# Substitutions in a nanobody directed at a Pseudanabaena cinerea nucleotidyltransferase domain

The surface covered by this nanobody combines strand, loop and helix residues of a nucleotidyltransferase domain-containing protein from Pseudanabaena cinerea. It presents a hydrophobic patch bordered by polar side chains and accessible backbone. All structures and effects on binding are computational calls from a model's assessment of the interface, not measurements.

Target sequence: MESKVLLQRIKEIVYEIEPTAQIFLYGSRARANARPDSDWDILILVDGVVNPSRRDRLRHQIYEIEWETGEVICSIIRSRQEWNTPRFQQTPFSKSIEKEAILL

Starting nanobody: QVQLVETGGGLVQPGGSLRLSCTASGFDSSVSLLTWYRQAPGKQRELVAVIFAKTNNTNYTDSVRGRFTISRDNTKNMVYLQMNSLKPEDTAVYYCNVGSSSSWGQGTQVTVSS

Modelled complex:
């Protein structure tokens, strides 16, 4: 599937559930050095508490895209409030996101 | 309580420019993600631009890339959105958001009309 179409589909599905979500592409696809079969690494920041039910609802929609397209989409779903704590901001992952991530 | 005040909106002709400002007060330090959203009549609020506070790395939605610039002033807790080459489809109420806030300000109206 064409990258632009896949990313647009991900945006539409997520925004249907979480209209104010911030969706970032990271990893090899964001660095433009991915192989054709590389995973799609997606970070989704949402407002408020991320409980298991909320996370599973988003992941279920993403799994539907994976089934339809054959692509592998690795999603991480985090609270925007938690992301902006000093503890989280000191992690290697947070630093990587701030360096390379692309807003969808 | 975080309070957000957006200013700088107005009426402008197509091709014109505006600079929006956002003042955030009542929040603790260490905000790492600052954002502008917009909401056109009858549409959902949509992301426009983000800036990562620690790196000043910026990102934009496709519809504004190359025309809008997000920036900030650390010394004054200010976030800006410079909007150039404005189009009628940019007409919306613009909102800022700081990372720790779940509430919205009143926004600032931008109207692009001939």
């Amino acid at each position: 599937m064409e990258s632009k179409v896949l990313l647009q589909r991900i945006k539409e599905i997520v925004y249907e559930i979480e209209p104010t979500a911030q969706i970032f592409l990271y990893g090899s696809r964001a660095r433009a050095n991915a192989r054709p079969d590389s995973d799609w690494d997606i970070l989704i920041l949402v407002d408020g508490v991320v409980n298991p039910s909320r996370r599973d609802r988003l992941r279920h929609q993403i799994y539907e895209i994976e089934w339809e397209t054959g692509e592998v989409i690795c999603s991480i779903i985090r609270s925007r409030q938690e992301w902006n704590t000093p503890r989280f901001q000191q992690t290697p992952f947070s630093k990587s996101i701030e360096k390379e991530a692309i807003l969808l | 309580q975080v309070q957000l005040v957006e200013t700088g909106g107005g009426l402008v002709q197509p091709g014109g420019s505006l600079r929006l400002s956002c003042t955030a007060s009542g929040f603790d330090s260490s905000v790492s993600l600052l954002t502008w959203y917009r909401q056109a009549p009858g549409k959902q609020r949509e992301l426009v631009a983000v800036i990562f506070a620690k790196t000043n790395n910026t990102n934009y939605t496709d519809s504004v890339r190359g025309r809008f610039t997000i920036s900030r002033d650390n010394t004054k807790n200010m976030v800006y959105l410079q909007m150039n080459s404005l189009k009628p489809e940019d007409t919306a109420v613009y909102y800022c958001n700081v990372g720790s806030s779940s509430s919205w300000g009143q926004g600032t109206q931008v109207t692009v009309s001939s």

Numbering is sequential along each chain and follows no antibody scheme. In the starting model, binder L33, L47, V50 and F52 cover the patch formed by target F24, I97 and L103. Among the binder's recognition loops, CDR1 and CDR3 meet at target N84, while CDR2 hydrogen-bonds to the target backbone between E98 and L103. Each design is made from, and compared with, the best so far, called the incumbent.

## Design 1: G99S

The G99S variant is predicted to be far better able to bind the target. Glycine at this CDR3 position offers only a backbone hydrogen bond to target N84, whereas serine packs against N84 and bonds through its hydroxyl. A small polar side chain plausibly suits this amide, although contacts also shift elsewhere. Hydrogen bonds form from binder Y37 to target Q22 and binder S102 to target D47, while those from binder S32 to target Q89 and the binder L33 backbone to target N84 disappear. G99S is carried forward.

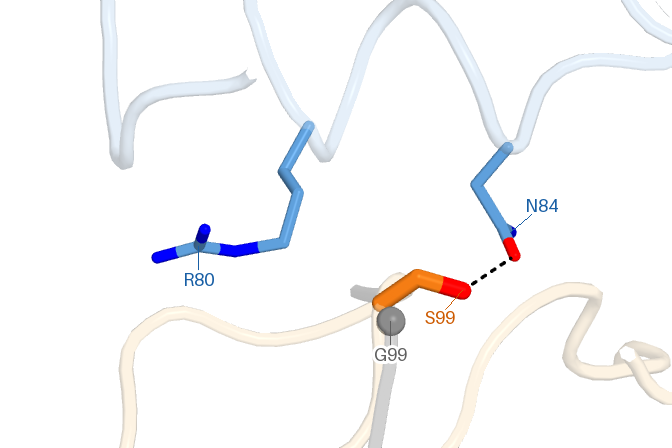
G99S beside target R80 and N84, with the old side chain in gray, the new one in orange and target residues in blue. Throughout, dashed lines are the polar contacts of just the one model drawn; some don't hold up in repeat predictions, and the text doesn't count them.

## Design 2: S30T

For S30T, the computed effect on binding is roughly neutral. Serine at this CDR1 position only grazes target N84, and threonine makes a backbone hydrogen bond to it. That bond needs no particular side chain, and the added methyl group appears to contribute little. The incumbent stands.

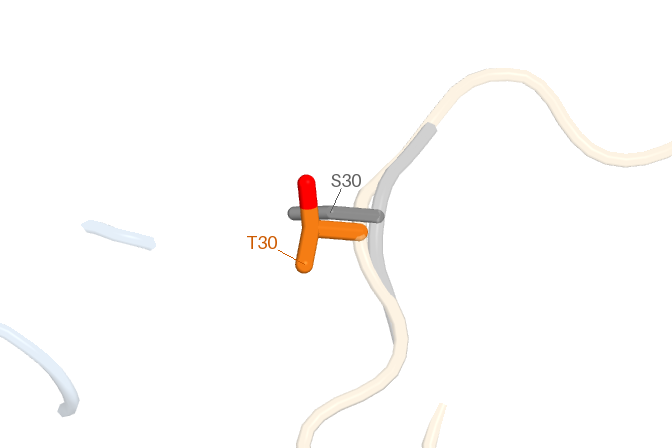
S30T, with no target residue near enough to be drawn.

## Design 3: S32Y

When S32Y is modeled, the complex is strongly destabilized. The CDR1 tyrosine keeps the backbone bond to target N84 and extends its packing to target T85, but loses serine's side-chain bond to N84. Binder T35 and Y37 also lose their hydrogen bonds to target Q22, suggesting that the bulky ring disturbs how the nanobody sits. Serine stays.

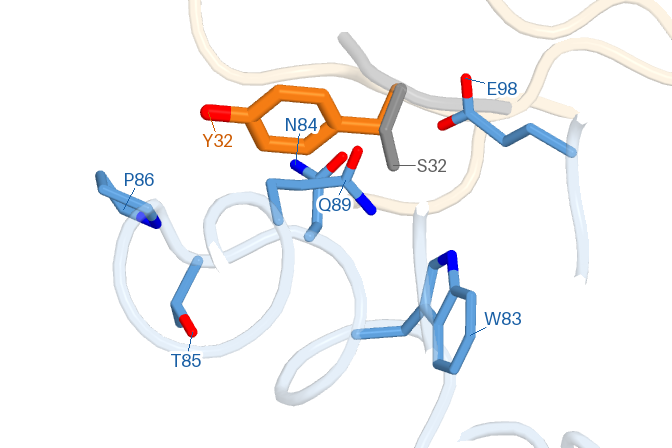
S32Y among target W83, N84, T85, P86, Q89 and E98.

## Design 4: S99P

With S99P, the binder is expected to grip the target less well. Proline rests against target R80 and N84 and makes a backbone bond to target Q81, but has no hydroxyl for N84. Binder Y37, S101 and S102 lose their bonds to target Q22, Q81 and D47, respectively. Both the missing hydroxyl and a constrained CDR3 backbone may contribute, and the substitution is dropped.

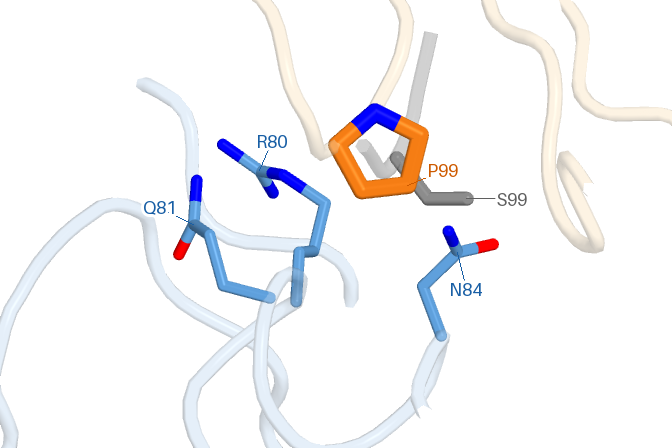
S99P with target R80, Q81 and N84.

## Design 5: N57E

By the model's reckoning, the N57E variant is a far weaker binder than the incumbent. The CDR2 asparagine hydrogen-bonds to the backbone of target E98. The variant cannot be placed reliably, so its contacts are unknown, but glutamate lacks the amide donor and would bring negative charge toward an acidic residue. Asparagine is retained.

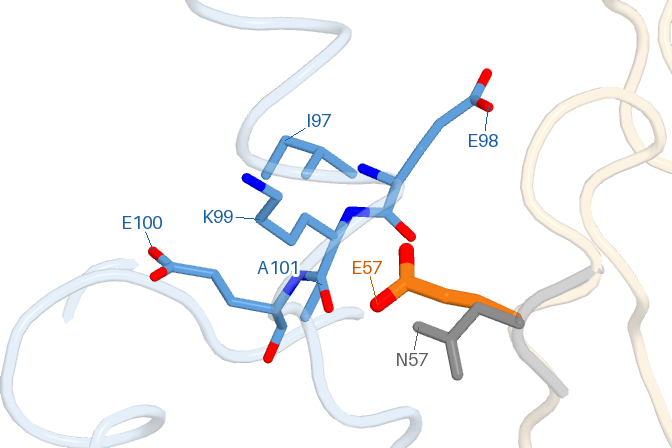
N57E, superimposed on the earlier design's pose, near target I97 through A101.

## Design 6: S32A

For S32A, predicted binding improves. Alanine gives up the side-chain hydrogen bond to target N84 while preserving the backbone bond and the packing against target N84 and Q89. No new contact explains the gain; perhaps the hydroxyl does not repay the cost of shedding its water. Since alanine and tyrosine both lose that bond, bulk is the likelier problem with S32Y. S32A joins G99S in the incumbent.

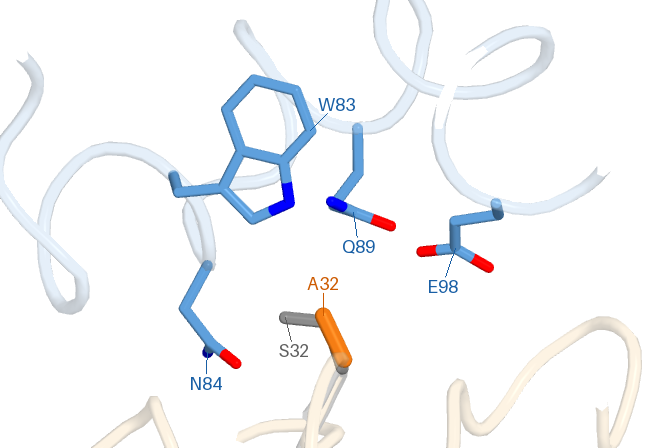
S32A with target W83, N84, Q89 and E98.

## Design 7: F52S

The F52S substitution is predicted to leave the nanobody much less able to bind. The CDR2 phenylalanine lies against target F24, I97 and E98, and the serine variant has no dependable modeled position. Serine is probably too small and polar to cover this largely hydrophobic surface. The incumbent is unchanged.

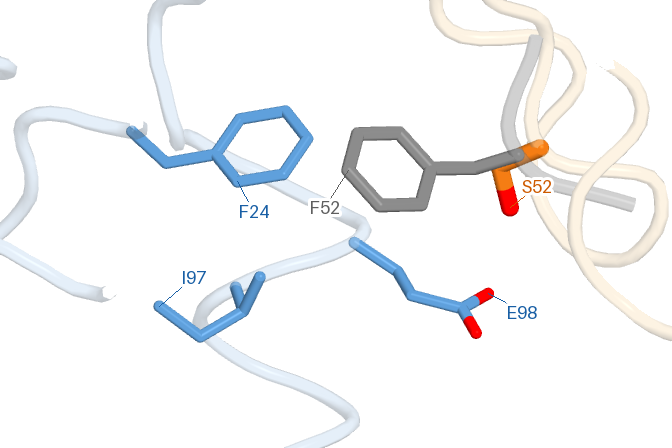
F52S, overlaid on the earlier design's pose, with target F24, I97 and E98.

## Design 8: S102A

When S102A is evaluated, the computational call is neutral. The CDR3 hydrogen bond to target D47 becomes a packing contact, while binder V50 gains contact with target F24 and binder S99 a backbone bond to target Q81. The bond to D47 thus seems dispensable, or its loss is offset. Alanine is not adopted.

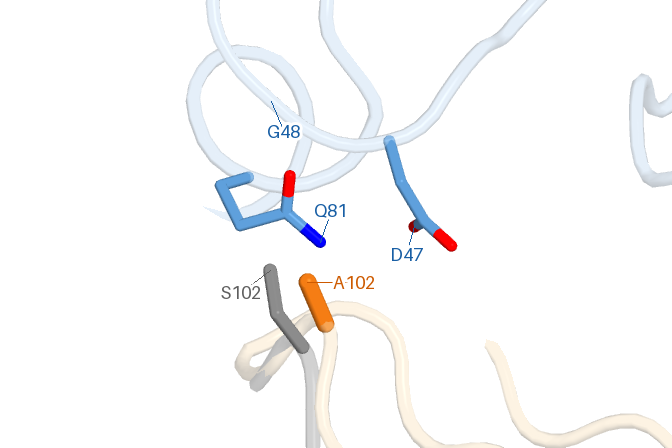
S102A beside target D47, G48 and Q81.

## Design 9: S102R

Modeling S102R gives a greatly destabilized complex. Arginine might be expected to pair with target D47, but it forms no salt bridge and lies against target G48, giving up serine's hydrogen bond. Despite some new contacts elsewhere, binder Y37, Q44 and F52 lose their packing against target T20, P19 and F24, respectively. The long side chain may shift the whole binder, and it is not kept.

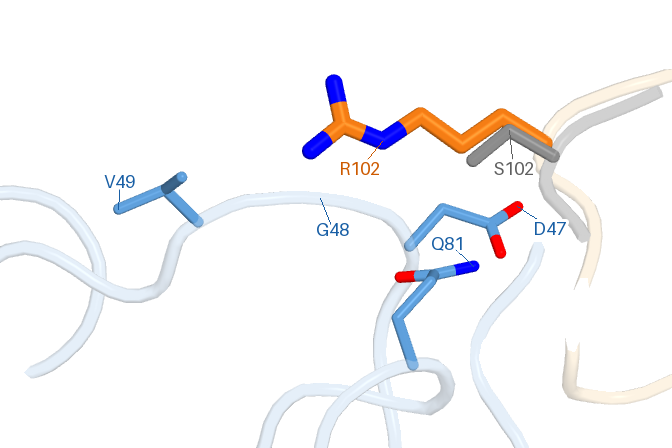
S102R with target D47, G48, V49 and Q81.

## Design 10: S101T and S102A

With S101T and S102A together, the predicted grip on the target is far worse. In the incumbent, binder S101 bonds through its backbone to target Q81 and binder S102 bonds to target D47; the variant's placement is uncertain. Because S102A alone is neutral, suspicion falls on the branched threonine, or on the combination. Neither is carried forward.

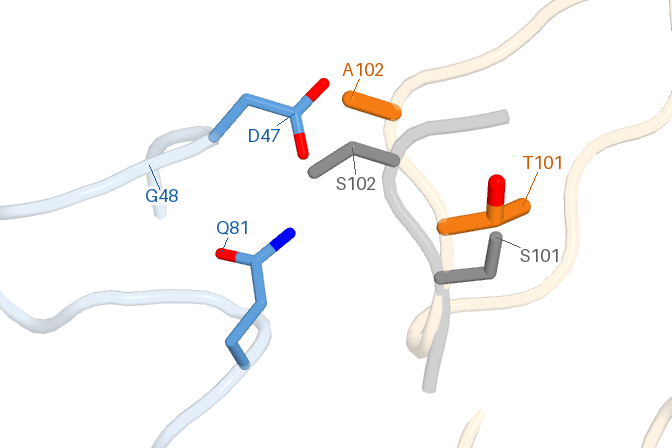
S101T and S102A near target D47, G48 and Q81.

## Design 11: F52Y and S101A

The model rates the variant carrying F52Y and S101A a much weaker binder than the incumbent. Tyrosine still touches target E98 but loses target F24 and I97, and alanine at binder position 101 no longer makes the backbone bond to target Q81. Contacts rearrange elsewhere, including a new salt bridge from binder E46 to target K11. A ring hydroxyl may fit the hydrophobic patch poorly, but the two effects cannot be separated. Both substitutions are dropped.

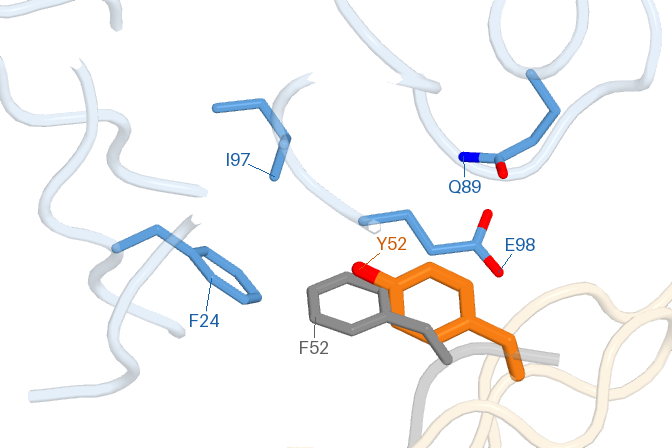
F52Y with target F24, Q89, I97 and E98.

## Design 12: F52I

In the case of F52I, computed binding worsens sharply. No reliable arrangement emerges to show whether isoleucine reaches target F24, I97 or E98. Hydrophobicity alone appears insufficient, and with the serine and tyrosine variants this suggests a preference for a flat, nonpolar ring. Phenylalanine remains.

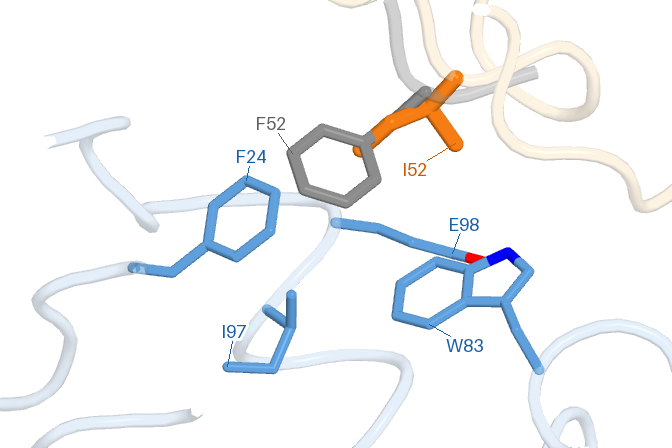
F52I among target F24, W83, I97 and E98.

## Design 13: K54R and S102T

Together, K54R and S102T are predicted to leave the nanobody better able to bind. In CDR2, arginine preserves lysine's hydrogen bonds to the backbone and side chain of target Q89. It adds a salt bridge to target E98 and packing against target Q89 and K95, although K95 carries a like charge. In CDR3, threonine trades the bond to target D47 for packing against target Q81, to which binder S99 gains a backbone bond. Arginine's broad charged group plausibly helps, but neither substitution is tested alone. Both enter the incumbent.

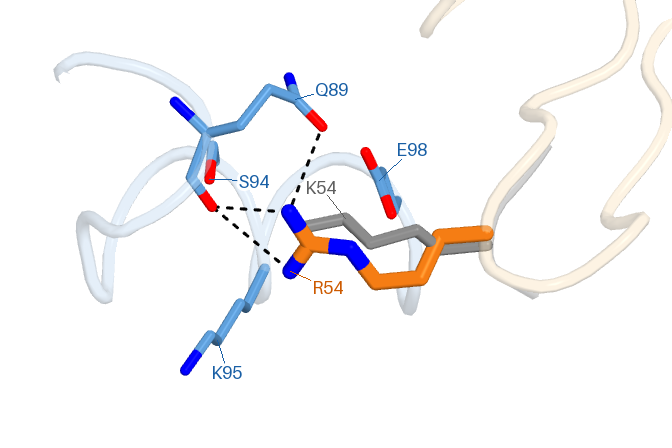
K54R with target Q89, S94, K95 and E98.

## Design 14: V31T

The computational call on V31T is strongly unfavorable. Valine and threonine at this CDR1 position both make only marginal contact with target N84, yet binder S30 loses its backbone bond to that residue and binder A32 its packing against it. Any effect therefore seems indirect, perhaps through loop shape. Valine stays.

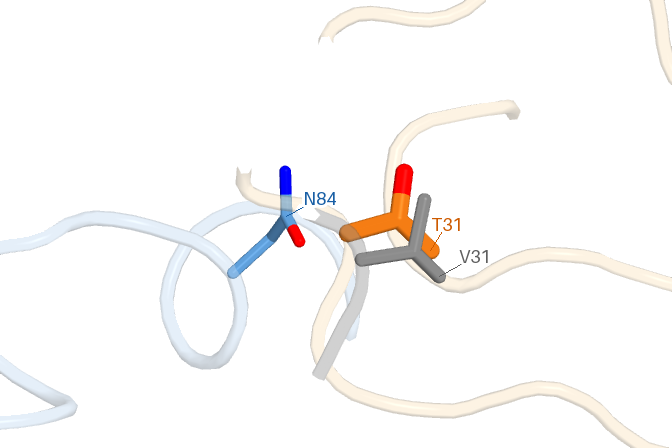
V31T beside target N84.

## Design 15: V31T and N56D

When V31T is modeled with N56D, the complex is essentially unaffected. Binder position 31 again only brushes target N84, and CDR2 position 56 has no persistent target contact before or after. The contacts do not explain why the pair fares so differently from V31T alone, so threonine cannot be considered harmful in every setting. The incumbent stands.

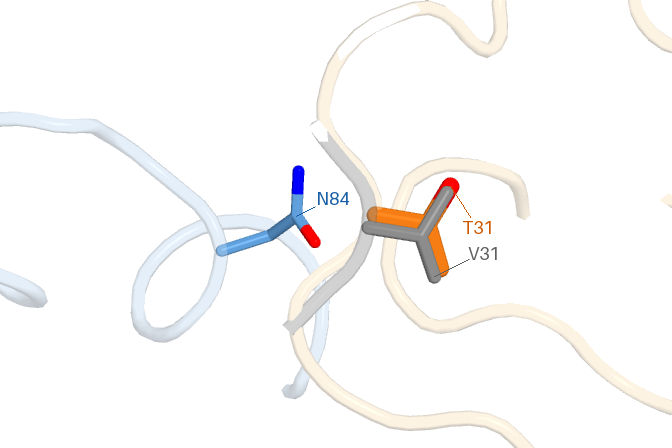
V31T in the double variant, with target N84.

## Design 16: D28T and N56D

With D28T and N56D, the binder is expected to grip about as well as before. Neither position, in CDR1 and CDR2 respectively, engages the target consistently with either side chain, which probably explains why moving a negative charge between them matters little. Neither substitution is kept.

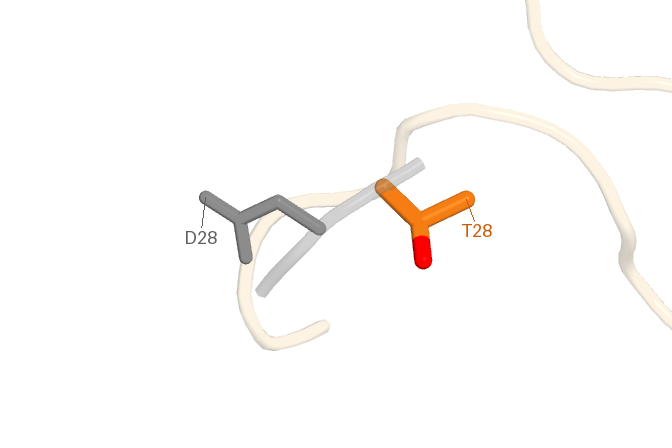
D28T, with no target residue within drawing distance.

## Design 17: S30N

By the model's estimate, the S30N variant is about as good a binder as the incumbent. Both residues bond to target N84 through their backbone. As with S30T, the side chain appears to matter little, and serine is retained.

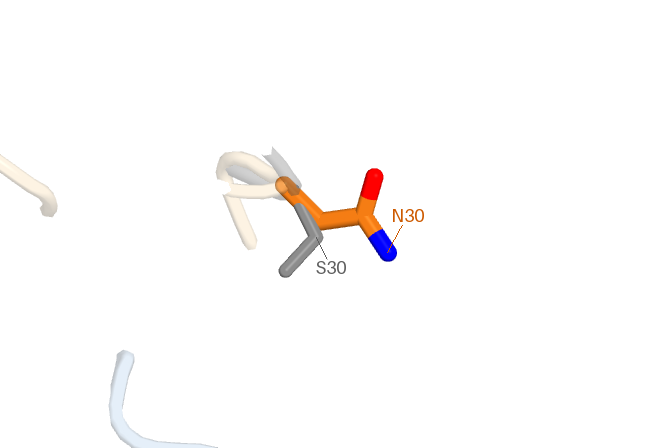
S30N, with no target residue close enough to appear.

## Design 18: R54L

On introducing R54L, predicted binding worsens greatly. Leucine still touches target E98 but cannot form the salt bridge or the hydrogen bonds to target Q89. Removing the positive charge near target K95 evidently does not compensate. This supports a long, basic side chain here, without showing how arginine alone compares with lysine. Arginine stays.

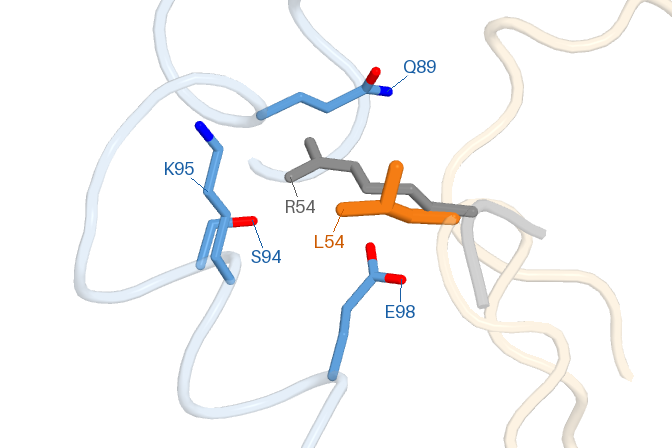
R54L with target Q89, S94, K95 and E98.

## Design 19: L33N and T102H

The variant with L33N and T102H is predicted to be far less able to bind. In the incumbent, binder L33 lightly contacts target Q22, L45 and N84, and binder T102 rests against target Q81; the model cannot settle on a position for the variant. Either added polarity in CDR1 or added bulk in CDR3 could be responsible. Both substitutions are discarded.

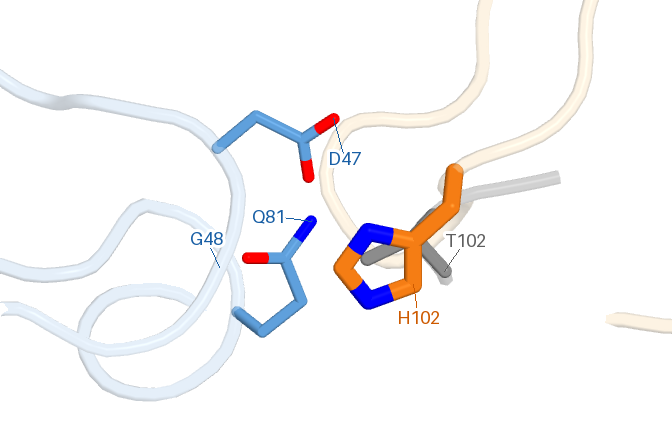
T102H near target D47, G48 and Q81.

## The final design

The best design overall is design 13, which carries G99S, S32A, K54R and S102T. It is predicted to bind far better than the starting nanobody, and its interface is modeled with confidence.

Final sequence: QVQLVETGGGLVQPGGSLRLSCTASGFDSSVALLTWYRQAPGKQRELVAVIFARTNNTNYTDSVRGRFTISRDNTKNMVYLQMNSLKPEDTAVYYCNVSSSTSWGQGTQVTVSS

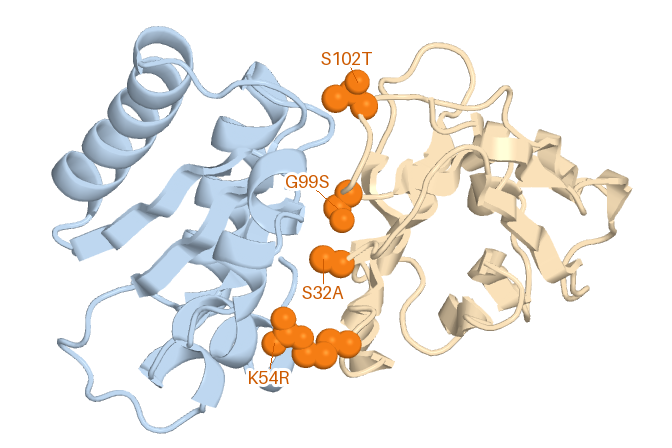
The final complex, with the target in pale blue, the binder in pale orange and side chains that differ from the start as orange spheres.

## What the target wants from a binder

The predictions favor nonpolar cover for the target's hydrophobic patch, with phenylalanine at binder position 52 against target F24 and I97. Nearby, they favor arginine at binder position 54, linking target Q89 and E98, and asparagine at binder position 57, bonding to the E98 backbone. Binder L47, V50 and N59 contact target L103, and binder T35 and Y37 bond to target Q22, although these positions are untested.

Around target N84 and Q81, small residues are preferred: alanine at binder position 32, serine at 99 and 101, and serine, alanine or threonine at 102. The evidence for position 101 comes only from paired substitutions. Binder positions 28, 30 and 56 appear tolerant of the changes tried.

The predictions argue against bulk at binder positions 32 and 102, proline at 99, glutamate at 57, leucine at 54 and replacement of the phenylalanine at 52. They also counsel caution with polar residues at binder positions 31 and 33, even though these have little direct contact with the target.